Side-chain changes in a minibinder designed against a KfrB domain

The target is a KfrB domain-containing protein from Azohydromonas.

Target sequence: MKVEQPPKRRLVVLNGHRVLQVLAGDDWGIEKVDKARGVRPGLYQLFEAAEADQSKPTAGIVVHVDDLQVYLQTDAGLVKHDLGAFDRPPPLGGRLTVSYNRQGRASFDMQPVKSSAR

Starting binder sequence: NGEEEEEEEEEELIKSIVIIVKLLDLMQNGDTDGVRRLIRSLSKKSRKQIFRIAQDFYEELGEYPNFNEELRELAKRVLKIFKKEIRKERRRQ

Backbone model:
């Protein structure tokens, strides 16, 4: 019996575009290229994203959404949330805060919490 | 017309972005010969366009250094090689 790990994926954002890469052997192949939709330039190592801490709200920007996960860039790093926990997918590029109820269901508010704090 | 030109410009931009990402990947792996070969394989026009886009990318990363220090350094190294290849081509003309 063989346990397969999902392929490692990362995102490179430049010049208004997202380049989704998938590791094949030792080389990063390009899976797709699409519009950045508000995601800032940089490298987002999706395969290194931490599991979300459901005990507290998490604020950040949605950098990627796939069939299984929502990836949020926070001040502390990249965090992944199970897509299935949401009633509707968080929008790509959205600045939001994710909260969980006691049953493990996720919700989000579309507002910048940090701008109101200062 | 303007709409068809915008689609063609977008397709050309995407091709340039793909090449830049490949150059960054080669540099990340330490394959400087691969970087040189890919740059040399480009037409003169493509080389100039891609160099300009790569410079813009490098400057954009400077606005967000906390997340992109390693990527910015890779871009800088690719740009240095690009400049050398452009100078070599000018001398052969």

All structures and effects on binding described here are computational predictions, not measurements.

The first mutant has serine in place of Glu10, a residue of the binder's first helix that hydrogen-bonds to and rests against the target's His17. It comes out behind in the prediction. Serine keeps no steady contact, probably because it is too short to reach the histidine.

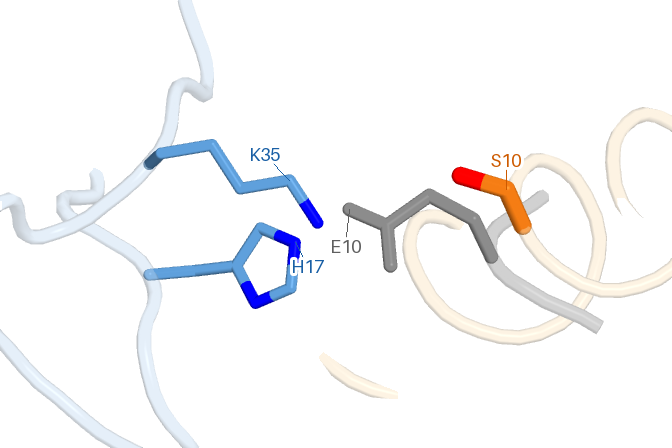
Serine in place of Glu10 near the target's His17 and Lys35, with the old side chain gray, the new one orange and target residues blue. These views use one predicted model apiece and draw its polar contacts as dashes; only those that persist from model to model count as bonds in the text.

The second mutant puts leucine in place of Ile14, which meets the target's Val33, and histidine in place of Asn68, a loop residue hydrogen-bonded to the target backbone at Pro41 and Leu43. Predicted binding is weaker. Leucine keeps the Val33 contact, while histidine lies against the target's Gly42 and Tyr44 without the backbone bonds. Their loss may contribute, though neither mutation is isolated.

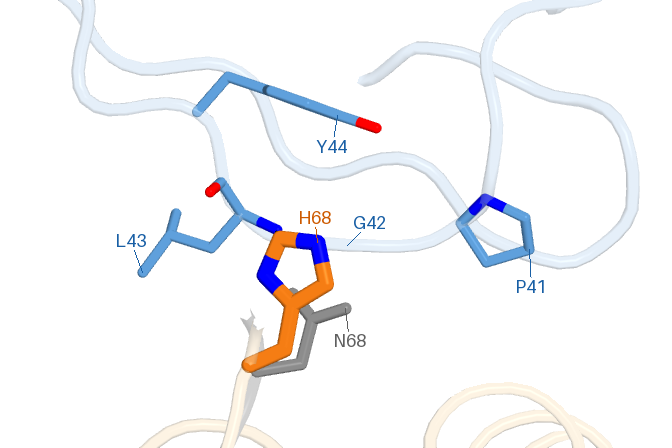
Histidine in place of Asn68, with the target's Pro41, Gly42, Leu43 and Tyr44.

Next come asparagine in place of Glu3 and leucine in place of Phe51, neither of which steadily touches the target. The pair is predicted to boost binding, and this mutant becomes the parent sequence. The new residues also stay off the target, and the minor contact changes elsewhere do not explain the gain.

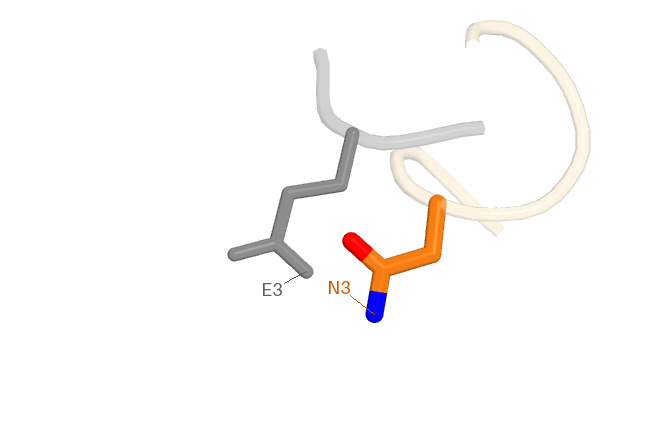
Asparagine in place of Glu3, with no target residue close enough to draw.

Another mutant carries histidine in place of Ile17, isoleucine in place of Val18, leucine in place of Val21 and tyrosine in place of Glu60. On the target, the old residues touch, respectively, Leu14 and His17; Ile30; Val12, Val19 and Gln21; and Pro41. It falls far behind in the prediction, and no reliable arrangement of the complex emerges. Added bulk and a polar ring may disrupt the nonpolar face of the first helix, but no single mutation can be blamed.

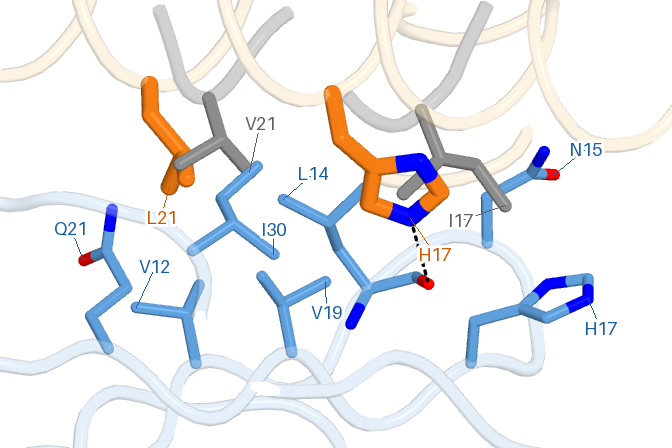
Leucine in place of Val21 and histidine in place of Ile17, near target residues including Leu14, His17, Val19 and Gln21.

Leucine then goes in place of both Ile20, which touches the target's Leu14, and Asp25, which forms a salt bridge with the target's Arg10 and a hydrogen bond with its Gln21. The change is predicted to diminish binding. Position 20 keeps its partner, but Leu25 only leans on the target's Trp28, a seemingly poor exchange for the polar bonds.

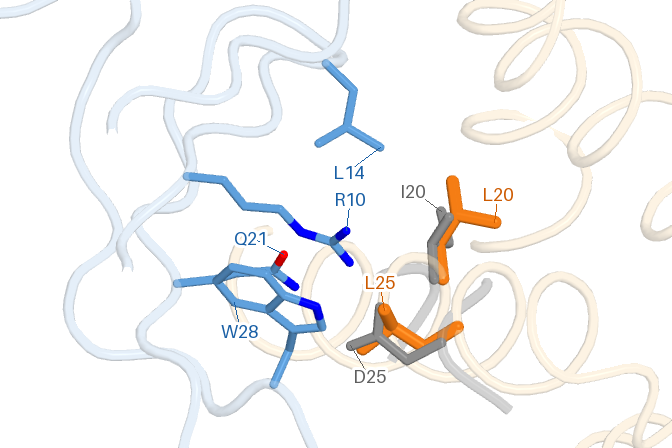
Leucine in place of Asp25 and Ile20, with the target's Arg10, Leu14, Gln21 and Trp28.

A single mutation puts alanine in place of Val21, which nestles against the target's Val12, Val19 and Gln21. Predicted binding is much weaker. Alanine only grazes the target, and the binder's Asp25 loses its hydrogen bond to Gln21. In this binding position, valine's branched side chain appears to fill a space that a methyl group cannot.

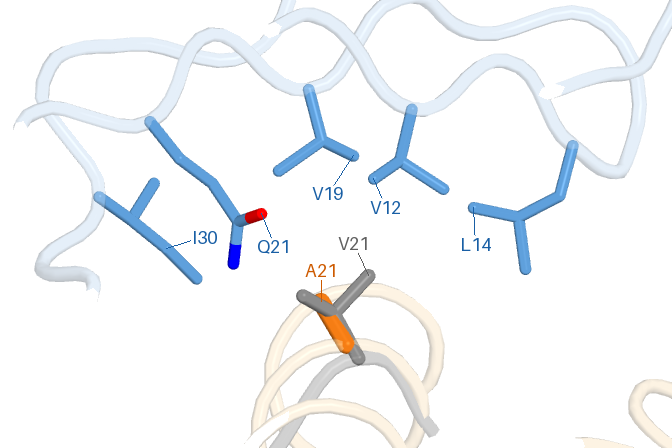
Alanine in place of Val21, with the target's Val12, Leu14, Val19, Gln21 and Ile30.

The next mutant has proline in place of Asp25, methionine in place of Leu61, arginine in place of Tyr64 and isoleucine in place of Leu71. The old residues meet, respectively, the target's Arg10 and Gln21, Pro41, Arg40, and Gly42 and Leu43. It comes out behind in the prediction. Proline, which suits helices poorly, gives up the polar bonds. Met61 adds the Gly42 contact that Ile71 drops. Arg64 hydrogen-bonds to the target's Tyr44 and Pro41 backbone, but brings a like charge close to Arg40. Repulsion and the lost salt bridge are both plausible costs.

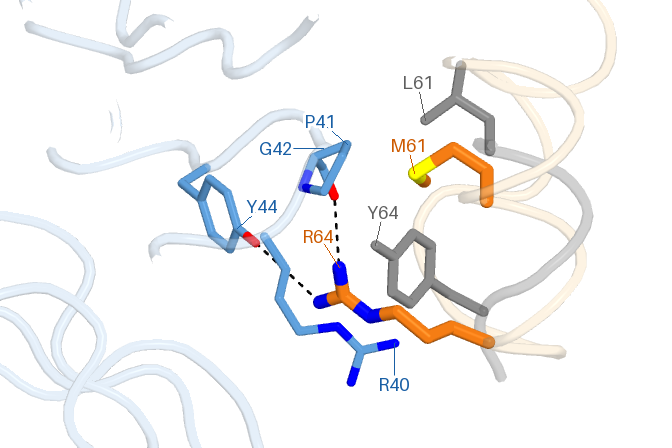
Arginine in place of Tyr64 and methionine in place of Leu61, with the target's Arg40, Pro41, Gly42 and Tyr44.

Leucine is tried in place of Phe82, a fourth-helix residue with no steady target contact. Predicted binding is essentially unchanged, and the parent sequence is kept. Leucine also stays clear of the target, which probably explains the tolerance.

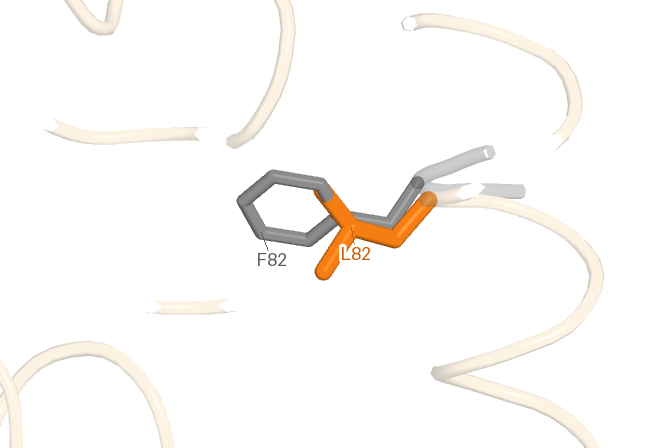
Leucine in place of Phe82, with no target residue close enough to draw.

Tyrosine in place of Glu10 is combined with alanine in place of Val18, valine in place of Ser46 and aspartate in place of Glu60. In the parent sequence, Glu10 bonds to the target's His17 and Lys35, Val18 meets its Ile30, Glu60 meets its Pro41, and Ser46 has no steady partner. The prediction puts this mutant far behind. Tyr10 rests on His17 without either polar bond, and Ala18 scarcely reaches Ile30, while Asp60 keeps its contact and Val46 makes none. The first helix's looser hold may be responsible.

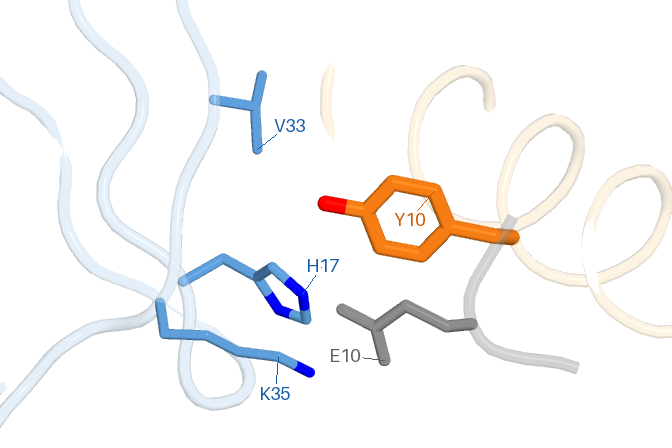
Tyrosine in place of Glu10, with the target's His17, Val33 and Lys35.

Methionine goes in place of Ile53, a third-helix residue lying against Asn15 in a target loop. Predicted binding is stronger, and the mutation joins the parent sequence. Methionine keeps the contact and adds a hydrogen bond to Asn15 involving the backbone. Its flexible, unbranched side chain may let the helix settle more closely against the loop.

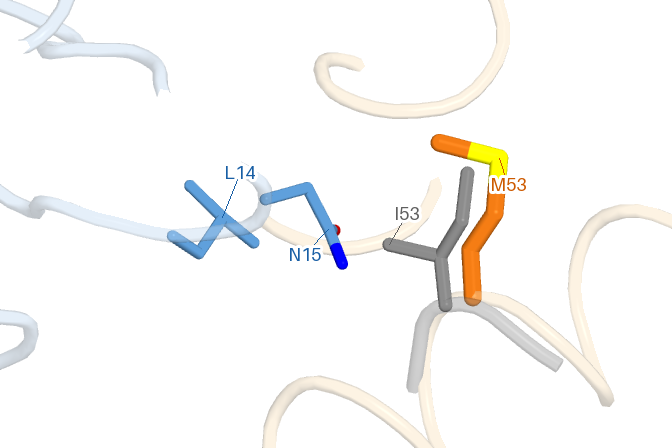
Methionine in place of Ile53, with the target's Leu14 and Asn15.

The following mutant has tyrosine in place of Glu10, which hydrogen-bonds to the target's His17, and glutamate in place of Tyr64, which rests on its Arg40. The pair is predicted to diminish binding. Tyr10 keeps the hydrogen bond and Glu64 gains a salt bridge with Arg40, so the contacts do not account for the decline.

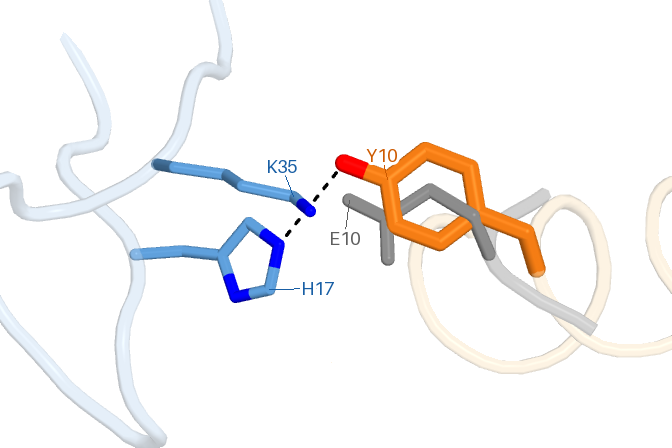
Tyrosine in place of Glu10, beside the target's His17 and Lys35.

Next are serine in place of Glu10, glutamine in place of Leu13, phenylalanine in place of Val18 and glycine in place of Leu71. The first two old residues touch the target's His17, the third its Ile30, and the fourth its Gly42 and Leu43. Predicted binding is far weaker. The binder shifts position, Ser10 and Gln13 merely brush the target, Phe18 stays on Ile30, and Gly71 loses contact. Weakened packing in two separate regions probably contributes.

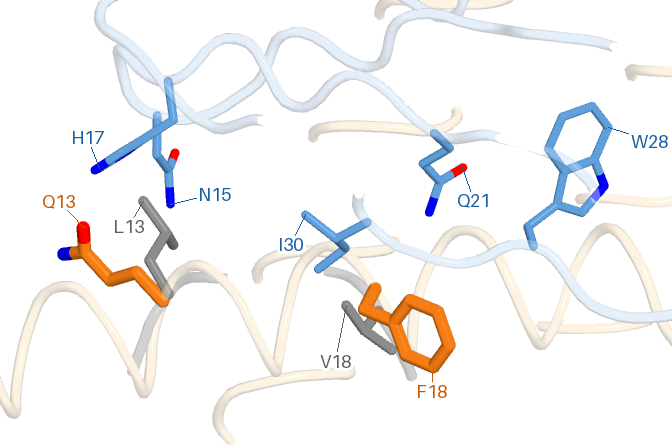
Phenylalanine in place of Val18 and glutamine in place of Leu13 near the target's Asn15, His17 and Ile30, with the old binder overlaid on the new pose.

Phenylalanine in place of both Ile14 and Leu71 accompanies valine in place of Gln28 and alanine in place of Asp56. Ile14 touches the target's Val33 and Leu71 its Gly42 and Leu43, while Gln28 hydrogen-bonds to its Arg10 and Asp56 grazes its Asn15. This mutant comes out far behind in the prediction. Both rings keep the old contacts, and Phe71 also reaches the target's Val12, but Val28 and Ala56 lose touch. The binder's Glu10 also loses its hydrogen bond to His17. Extra nonpolar bulk apparently fails to compensate for the missing polar bonds.

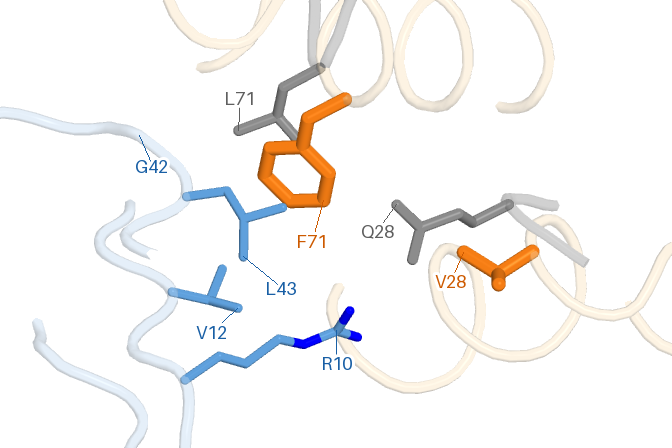
Phenylalanine in place of Leu71 and valine in place of Gln28, with the target's Arg10, Val12, Gly42 and Leu43.

Another mutant has alanine in place of both Val18 and Val21, aspartate in place of Glu60 and histidine in place of Asn68. The valines together cover the target's Leu14, Val19 and Ile30; Glu60 meets its Pro41, and Asn68 its Gly42 and Leu43 backbone. The prediction is about level, and the parent sequence stays. Asp60 keeps its partner and His68 meets the target's Tyr44. The binder shifts, bringing its Ala21 and Ile17 onto the target's Val12, and Ile17 onto Val19 as well. This repacking may explain why alanine at 21 is tolerated here although costly alone.

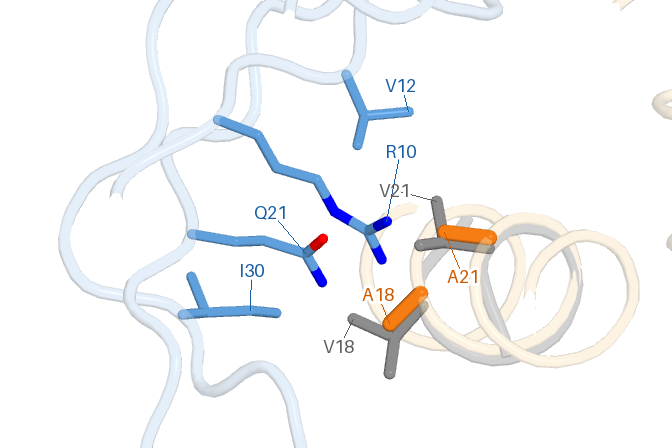
Alanine in place of Val21 and Val18 near the target's Val12, Gln21 and Ile30, with the old binder overlaid on the new pose.

Glutamine is then tried in place of Leu71, which lies against the target's Gly42 and Leu43. The mutation is predicted to diminish binding greatly. Glutamine makes no steady contact, the binder moves, and its Ile20 leaves the target's Leu14. A polar amide seems unable to replace leucine as an anchor on this nonpolar patch.

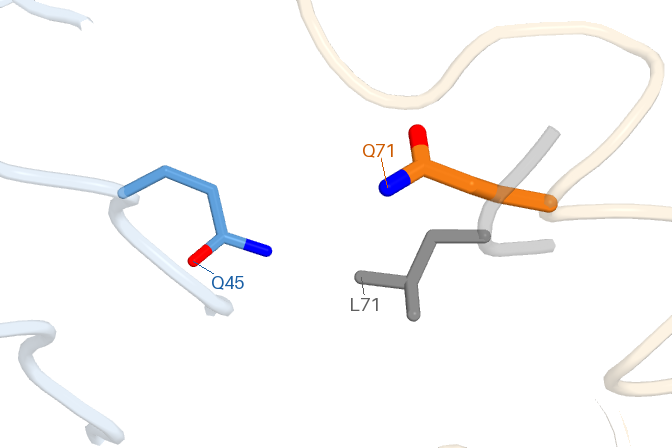
Glutamine in place of Leu71 near the target's Gln45, with the old binder overlaid on the new pose.

Alanine in place of Val18 and Val21 returns, now with tyrosine in place of Glu10 and glutamate in place of Tyr64. The old residues engage the target's Leu14, Val19, Ile30, His17 and Arg40. Predicted binding holds roughly steady, and the parent sequence is retained. Tyr10 rests on His17 and Glu64 pairs with Arg40. The binder again shifts its Ile17 onto the target's Val12 and Val19, while its Asp25 and Gln28 lose hydrogen bonds. The paired alanines seem to permit an alternative fit with no net advantage.

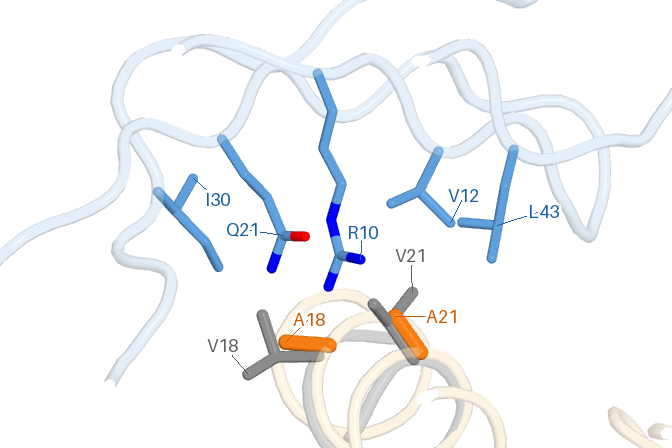
Alanine in place of Val21 and Val18 near the target's Arg10, Val12, Gln21 and Ile30, with the old binder overlaid on the new pose.

Methionine goes in place of Phe57, which touches the target's Leu14. Predicted binding is much the same, and the mutation is not carried forward. Methionine keeps the contact, suggesting that a sizeable nonpolar side chain suffices without an aromatic ring.

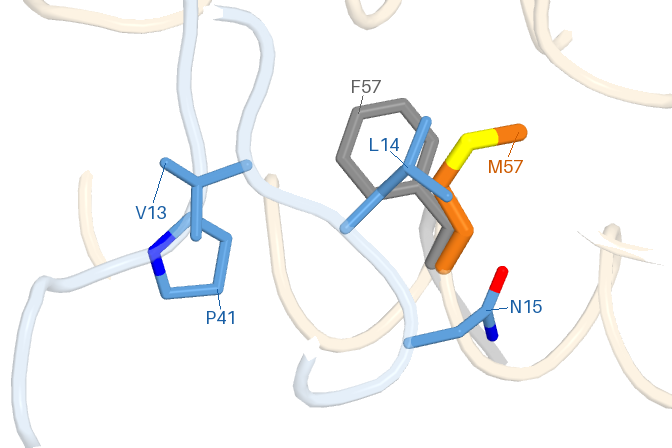
Methionine in place of Phe57, with the target's Val13, Leu14, Asn15 and Pro41.

A further mutant has methionine in place of Leu13, glutamate in place of Tyr64, arginine in place of Phe67 and valine in place of Lys88. The first three old residues rest on the target's His17, Arg40 and Tyr44, respectively, while Lys88 has no steady partner. It comes out ahead in the prediction and becomes the parent sequence. All three contacts persist, Glu64 adds a salt bridge to Arg40, Arg67 adds a hydrogen bond to Tyr44, and Val88 stays off the target. The new polar bonds plausibly help, but no mutation is isolated, and earlier mutants containing Glu64 show no gain.

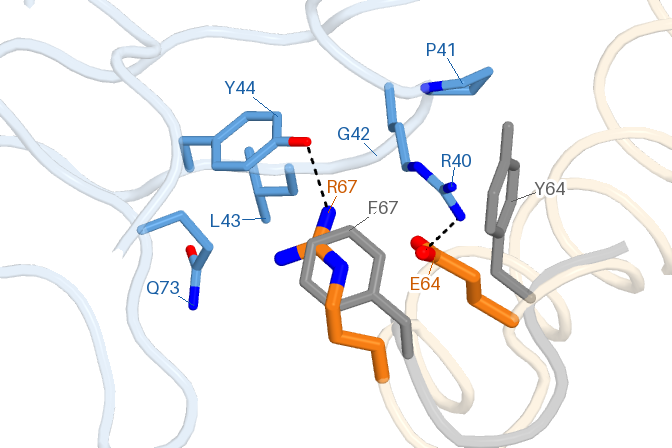
Arginine in place of Phe67 and glutamate in place of Tyr64, near target residues including Arg40 and Tyr44.

This is the best design overall, with a confidently modelled interface and far stronger predicted binding than the start. It carries Asn3, Met13, Leu51, Met53, Glu64, Arg67 and Val88.

Final binder sequence: NGNEEEEEEEEEMIKSIVIIVKLLDLMQNGDTDGVRRLIRSLSKKSRKQILRMAQDFYEELGEEPNRNEELRELAKRVLKIFKKEIRVERRRQ

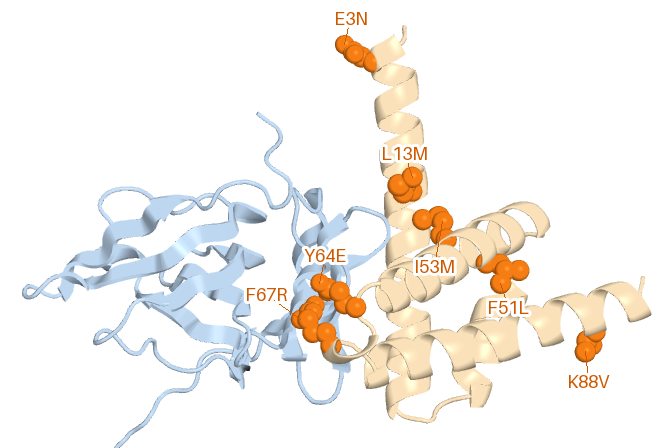
The final complex, with the target pale blue, the binder pale orange and side chains that differ from the start as orange spheres.

The predictions favor a binder whose first helix lays medium-sized aliphatic side chains, at positions 14, 17, 18, 20 and 21, across the target's Leu14, Val19, Ile30 and Val33. Polar residues flank that face: Glu10 for the target's His17, and Asp25 and Gln28 for its Arg10. Methionine at 53 suits the target's Asn15, while either phenylalanine or methionine at 57 covers its Leu14. Along the target's stretch from Arg40 to Tyr44, the predictions favor leucine at 71 and, less certainly, glutamate at 64, arginine at 67 and a backbone-bonding asparagine at 68.

The predictions argue most clearly against glutamine at 71, serine at 10 and alanine at 21 on its own. Mutants with several changes also caution against removing the acid at 25, placing a positive charge beside the target's Arg40, or crowding the nonpolar face of the first helix.